An arginine-rich surface poses a double problem: each arginine ends in a positive charge that needs water or a polar partner, yet its stem and flat faces can also accept nonpolar contact. The site here, on a DNA-binding protein from Actinomycetes, mixed five arginines with glutamines, leucines and a proline.

Target sequence: MGSLNVGNLGEYLREQRRNAQLTLRQLADAAGVSNPYLSQIERGLRKPSAEILQQLAKALRISAETLYVQAGILDERSREEAEVRSAILSDPSITERQKQILLEIYDSFRRENGSSRTSGTKDDNNGSKPSG

Starting binder: SEELVEFFLQLTPEQSEAFFMEMIEAEDRAQRALERRLDRMGVPEREKRRIQGAFEDAQFEGFQEVLAAERAARALQ

Modelled complex:
């Protein structure tokens, strides 16, 4: 099923905007784009940059990583990893040192398990694996 | 519809894109005109948003029908 979700991005954005009860103008203004530009995105006529997706996600109060997956910028495994890291970093109930320890443990387990997963494409996820 | 498909068969991809850009601009103008009218009428904010949403939905549905015809025409070429 690992199909690219570029065609779903516009529909997903429109659905999220309507769920947030925002007009097209309200979201466009919040994201710093014109109404026509946002309209083209929602209708699948234009693929926005990662920067624009980030502004849209912020305005919609949803995960930017989810939008990156829908746009084909980020694969689902990378999104899942980023969400785990973000959740740890944003937890106000633990100290910065505890966060770093958790991240190191998480990274260690990902590396341990990821040796069979490092070839998300046939060859690799970044052409070669010079650094993790 | 057949009429819209035949229309788009006469256009290059660049001309079709220009057509949709013009439609989007026209939709935007209509949305602004609606907002000004609702403001002049003193419509409460909650009701204003409801009406604007319905108007956008109608525009979206019509636009998607026209776009589907263009895509059908492109597939025939």
């Amino acid at each position: 099923m690992g199909s690219l979700n570029v065609g779903n991005l516009g529909e997903y954005l429109r659905e999220q905007r309507r769920n947030a009860q925002l007009t097209l103008r309200q979201l466009a203004d919040a994201a710093g784009v014109s109404n026509p530009y946002l309209s083209q995105i929602e209708r699948g006529l234009r693929k926005p940059s990662a920067e624009i997706l980030q502004q849209l996600a912020k305005a919609l109060r949803i995960s930017a990583e989810t939008l990156y997956v829908q746009a084909g910028i980020l694969d689902e495994r990378s999104r899942e990893e980023a969400e785990v890291r973000s959740a740890i970093l944003s937890d106000p109930s633990i100290t910065e040192r505890q966060k770093q320890i958790l991240l190191e443990i998480y990274d260690s387990f990902r590396r341990e398990n990821g040796s069979s997963r490092t070839s998300g494409t046939k060859d690799d996820n970044n052409g070669s694996k010079p650094s993790g | 519809s057949e009429e819209l498909v035949e229309f788009f068969l006469q256009l290059t991809p660049e001309q079709s894109e220009a057509f949709f850009m013009e439609m989007i601009e026209a939709e935007d103008r209509a949305q602004r005109a609606l907002e000004r009218r609702l403001d002049r009428m003193g419509v409460p904010e909650r009701e204003k948003r409801r009406i604007q949403g319905a108007f956008e939905d109608a525009q979206f549905e019509g636009f998607q029908e026209v776009l589907a015809a263009e895509r059908a025409a492109r597939a025939l070429q």

Nothing was measured experimentally; all structures and binding effects were computational predictions. Each round made replacements in the best binder so far, called the reference.

## Round 1: Positions 24 and 27

I24T/E27K changed the binder's second helix, where Ile24 lay against target Pro36 and Gln40, and Glu27 formed a salt bridge with target Arg43. In terms of predicted binding, the pair made the binder far inferior to the reference. No reliable pose emerged. Threonine offered less nonpolar surface and lysine reversed a complementary charge, so either could have been responsible.

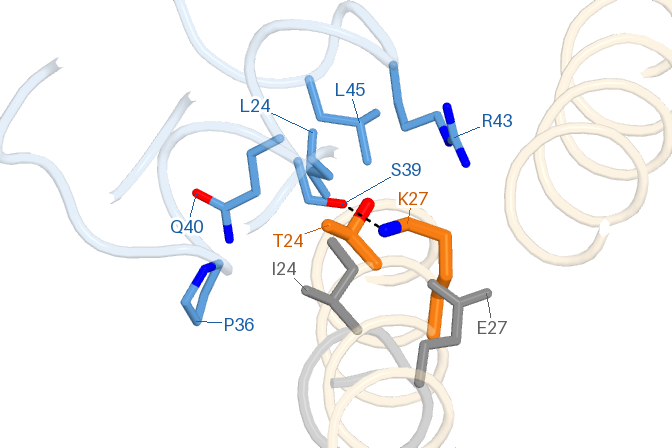
I24T/E27K near target Pro36, Gln40 and Arg43, with old side chains gray, new ones orange and target residues blue. These views use one predicted model apiece and draw its polar contacts as dashes; a bond that most other predictions lack is treated as absent in the text.

## Round 2: Positions 21 and 60

M21L/F60Y replaced a methionine touching target Gln40 and a third-helix phenylalanine resting against target Arg14 and Arg43. It left the design a stronger predicted binder and became the reference. Both new residues kept those partners, and binder Ile24 gained target Ser39, although binder Phe63 and Leu67 lost target Leu45. Leucine's lower flexibility or tyrosine's polar hydroxyl among the arginines may have helped.

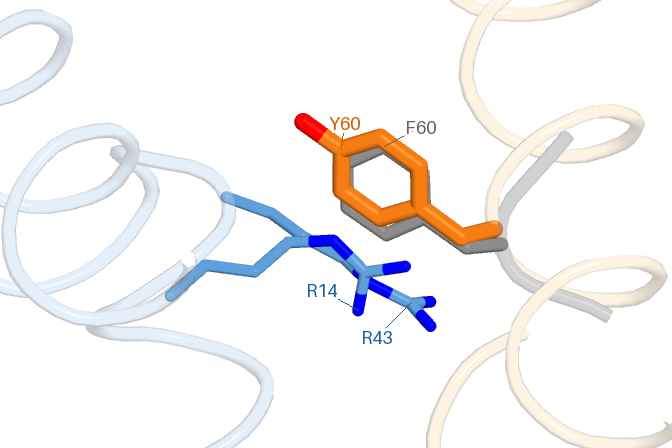
F60Y beside target Arg14 and Arg43.

## Round 3: Position 47

E47R reversed the charge of a third-helix residue with no lasting target contact. The replacement appeared neutral for predicted binding and was not kept. Arginine found no partner either, probably lying too far from the site to matter.

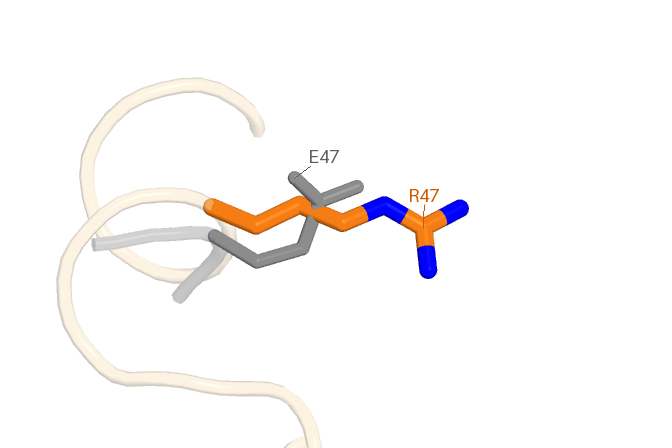
E47R, with no target residue close enough to draw.

## Round 4: Positions 21 and 27

L21D/E27A removed the leucine against target Gln40 and the glutamate paired with target Arg43. Following these replacements, the target was predicted to be bound far worse than by the reference. The binder could not be placed with confidence. Putting a charge at a nonpolar contact and deleting a salt bridge were both plausible causes.

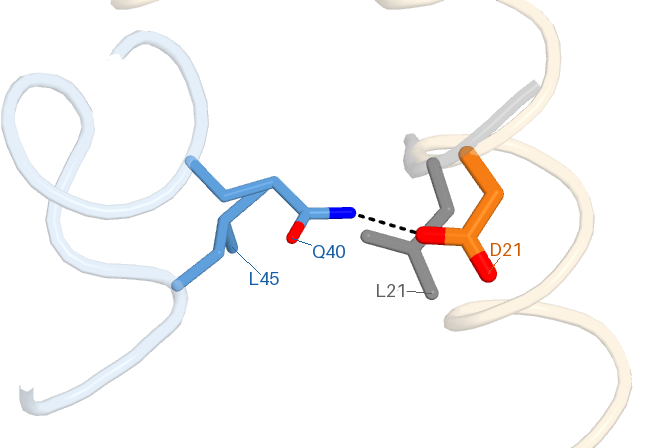
L21D near target Gln40 and Leu45.

## Round 5: Positions 17 and 32

E17D/R32H altered two second-helix residues: Glu17 grazed target Leu45, while Arg32 had no steady partner. For target binding, the pair presumably made the design far inferior to the reference. Asp17 lost its contact, His32 brushed target Arg25, and binder Phe63 regained target Leu45. These small shifts did not explain the result, though both new residues generally favor helices less.

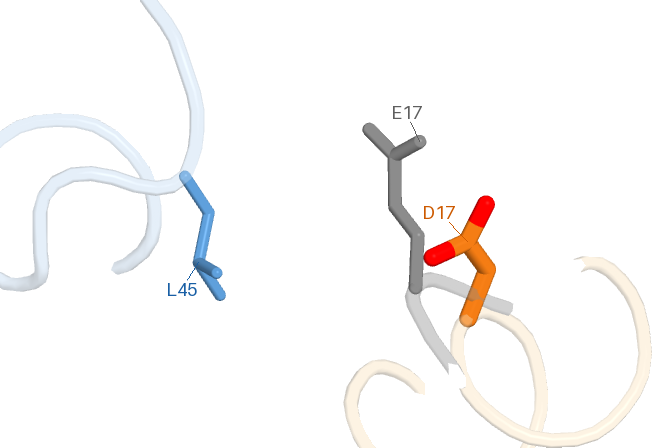
E17D near target Leu45.

## Round 6: Positions 52 and 59

Q52Y/Q59Y replaced third-helix glutamines that lightly touched target Thr23 and Arg43, respectively. It left a weaker predicted binder. Tyr52 made no lasting contact and Tyr59 only skimmed target Arg43, so the rings apparently added bulk without finding a surface to cover.

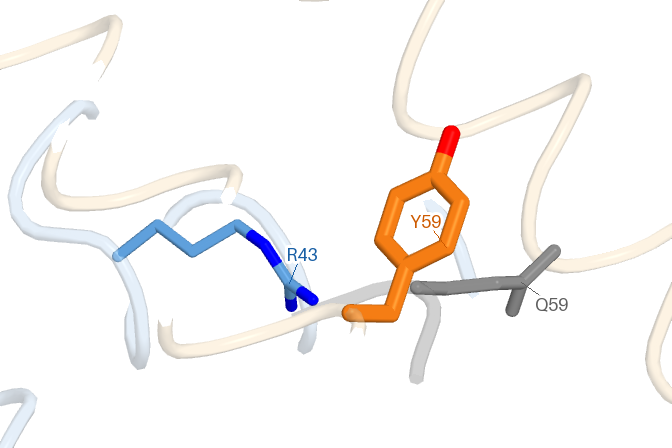
Q59Y near target Arg43.

## Round 7: Positions 20 and 52

F20M/Q52R exchanged a second-helix phenylalanine grazing target Leu45 and the glutamine grazing target Thr23. In the calculations, it appeared to compromise binding. Met20 settled against target Leu45, but Arg52 found no partner and binder Glu35 lost its salt bridge to target Arg25. That loss, or extra positive charge near a positive site, may have outweighed the new contact.

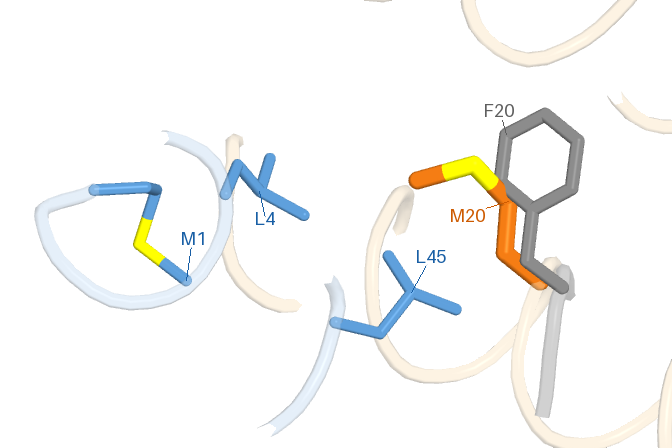
F20M near target Met1, Leu4 and Leu45.

## Round 8: Position 24

I24L substituted an isomer for the isoleucine lying against target Pro36, Ser39 and Gln40. Afterward, the target was expected to be bound far worse than by the reference. Leu24 kept target Ser39 and Gln40 but traded Pro36 for Arg43. Even a hydrogen bond gained between binder Asp28 and target Asn35 did not compensate. Because size and hydrophobicity hardly changed, this lone replacement suggested that isoleucine's shape, branched near the backbone, mattered.

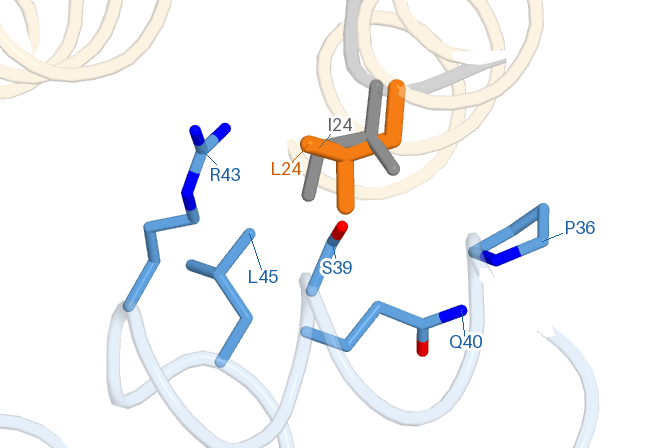
I24L among target Pro36, Ser39, Gln40 and Arg43.

## Round 9: Position 31

Q31M replaced a second-helix glutamine in slight contact with target Leu24 and Asn35. In binding terms, it presumably put the design on par with the reference, which stayed. Methionine made no steady contact, suggesting that the glutamine's had contributed little.

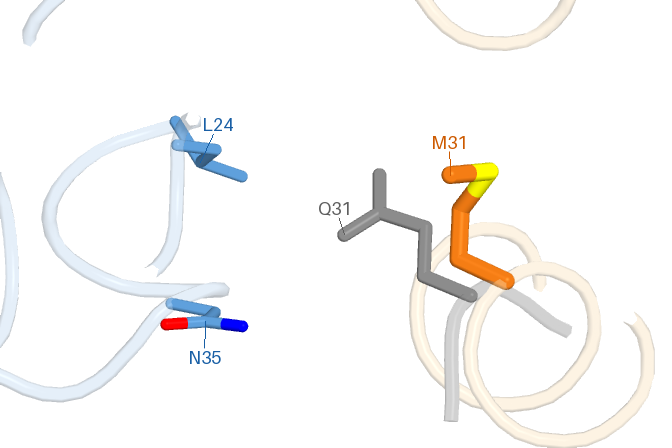
Q31M near target Leu24 and Asn35.

## Round 10: Position 64

Q64M made the same exchange in the third helix, where Gln64 just reached target Arg43. It left a stronger predicted binder and became the reference. Met64 lay firmly against that arginine, its flexible nonpolar chain probably covering more of it. Binder Phe63 also regained target Leu45, but that had happened in several losing designs too.

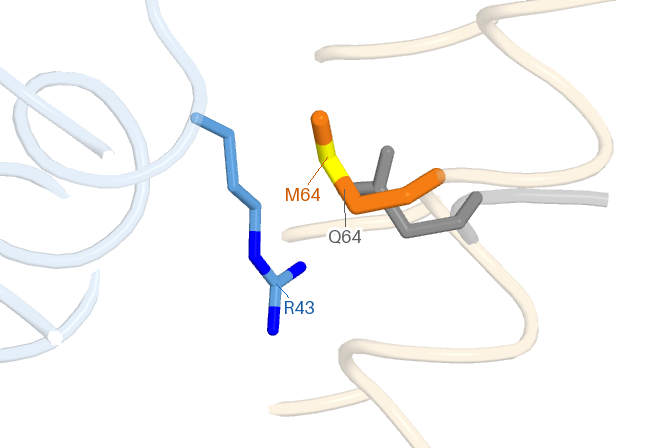
Q64M beside target Arg43.

## Round 11: Positions 24 and 27

I24Y/E27G replaced the isoleucine against target Pro36, Ser39 and Gln40 and the glutamate bridging to target Arg43. According to the modelling, it appeared to compromise binding severely. Tyr24 retained only target Pro36 and Ser39, and Gly27 touched nothing. Binder Leu21 lost target Gln40, while binder Glu25 and Asp28 lost target Pro36. An oversized ring, the missing salt bridge and helix-weakening glycine could each have contributed.

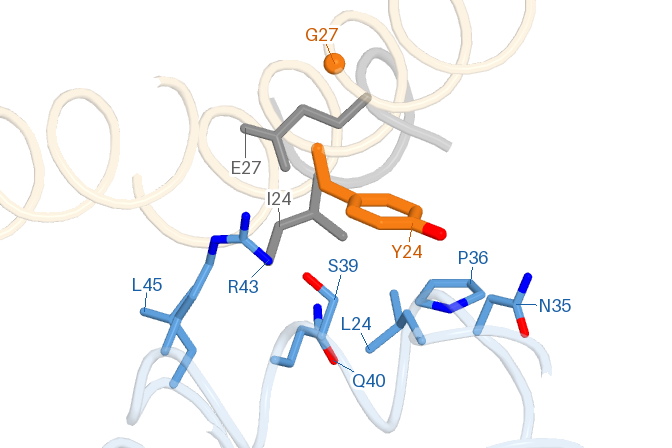
I24Y/E27G near target Pro36, Ser39, Gln40 and Arg43.

## Round 12: Positions 28 and 48

D28E/K48M lengthened an aspartate resting on target Pro36 and removed a third-helix lysine close to the like-charged target Arg25. Following the pair, the target was predicted to be bound far worse than by the reference. Glu28 formed a salt bridge with target Arg25 and Met48 had no partner, but the pose shifted and binder Glu25 and Glu28 were both off target Pro36. Better charge pairing apparently could not offset the altered fit.

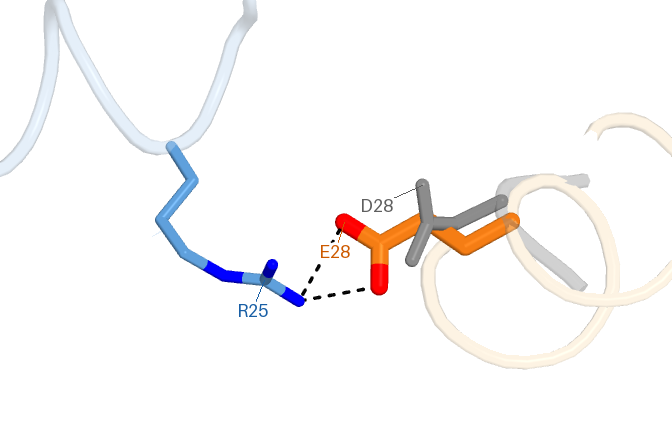
D28E near target Arg25, with the old binder overlaid on the new pose.

## Round 13: Positions 41 and 53

M41A/G53L changed a second-helix methionine and a third-helix glycine, neither in steady contact with the target. For target binding, it presumably made the design superior to the reference, which it replaced. Ala41 remained unengaged, but Leu53 nestled against target Arg18, Gln21 and Thr23. Binder Glu56 gained contact with target Thr23 and Leu24, hydrogen-bonded to the latter's backbone, and was no longer close to the like-charged target Glu42. Leucine plausibly filled a gap and steadied the helix, though it was never tested alone.

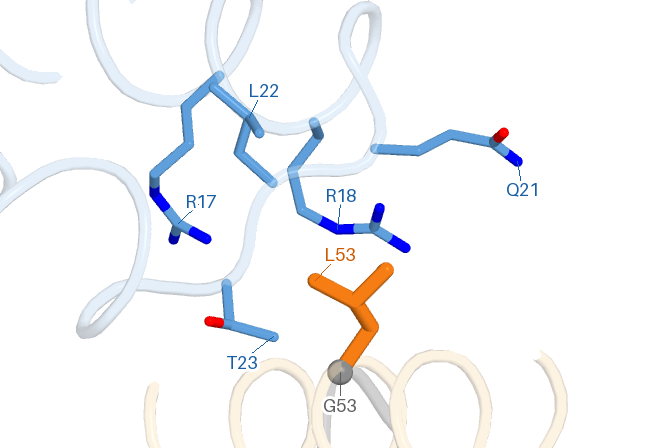
G53L beside target Arg18, Gln21 and Thr23.

## Round 14: Positions 49 and 67

R49E/L67Y replaced third-helix residues in glancing contact: Arg49 with target Gln21, Thr23 and Gln26, and Leu67 with target Arg43. It left an equally good predicted binder and was not adopted. Glu49 met target Thr23 and hydrogen-bonded to target Gln26, while Tyr67 brushed target Val6. However, binder Gln52 lost target Thr23 and binder Leu53 lost target Gln21, so gains and losses may have cancelled.

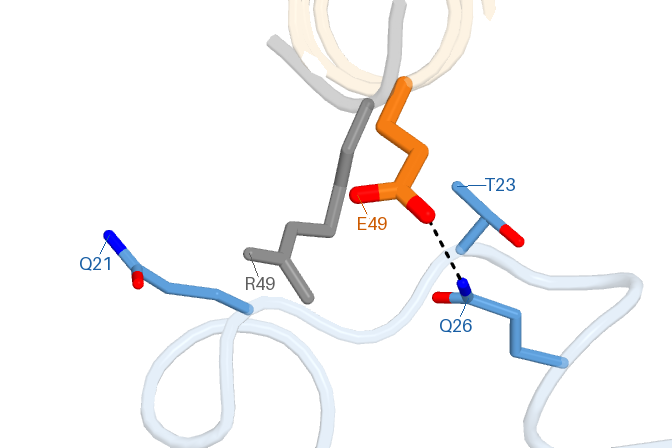
R49E near target Gln21, Thr23 and Gln26.

## Round 15: Position 6

E6A removed a first-helix charge with no lasting target contact. As computed, it appeared neutral for binding, and the reference stood. Alanine made no contact either, consistent with a position outside the interface.

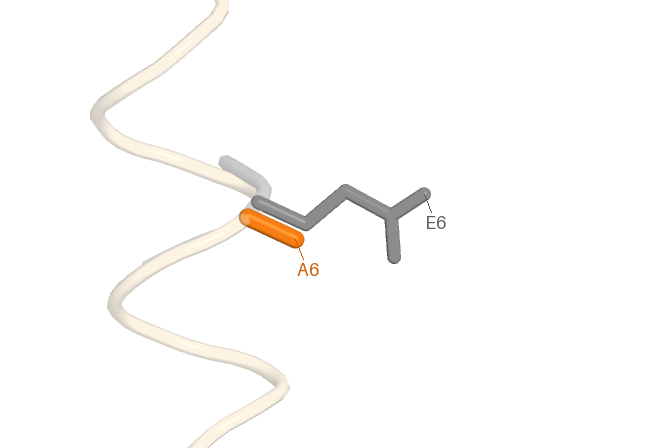
E6A, with no target residue near enough to show.

## Round 16: Positions 56 and 60

E56N/Y60E replaced the glutamate that bridged to target Arg17 and held target Thr23 and Leu24, and the tyrosine against target Arg14 and Arg43. Following the pair, the target was expected to be bound worse than by the reference. Asn56 hydrogen-bonded to target Arg14 and Arg17, and Glu60 formed salt bridges with target Arg14 and Arg43, but binder Met64 lost target Arg43. The new polar links probably did not repay the lost ring and the contacts of Glu56.

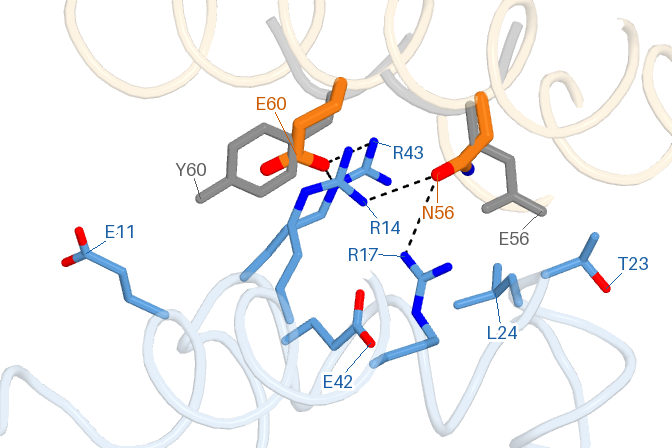
E56N/Y60E near target Arg14, Arg17, Thr23, Leu24 and Arg43.

## What the target wanted

The best design came from round 13 and carried M21L/M41A/G53L/F60Y/Q64M. It had a confidently modelled interface and was predicted to bind far better than the starting binder.

Final binder: SEELVEFFLQLTPEQSEAFFLEMIEAEDRAQRALERRLDRAGVPEREKRRIQLAFEDAQYEGFMEVLAAERAARALQ

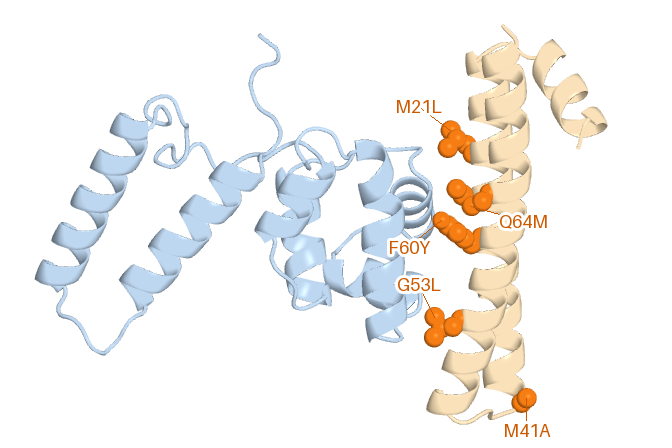
The final complex, with the target pale blue, the binder pale orange and side chains differing from the start as orange spheres.

The predictions favored meeting the arginines with both charge and nonpolar surface. Acidic binder residues supplied the charge: Glu27 to target Arg43, Glu35 to Arg25, Glu56 to Arg17, and Asp57 to Arg14 and Arg18. The surface came from an aromatic ring at binder position 60, Phe63 and Met64 around target Arg43, and Leu53 beside target Arg18, Gln21 and Thr23. On the second helix, they favored Leu21 against target Gln40, and Ile24 specifically, with Glu25 and the short Asp28 joining it around target Pro36.

The predictions argued against reshaping Ile24 and, less directly because the replacements came in pairs, against removing Glu27, putting tyrosine or arginine at position 52, or trading close-fitting contacts for extra salt bridges.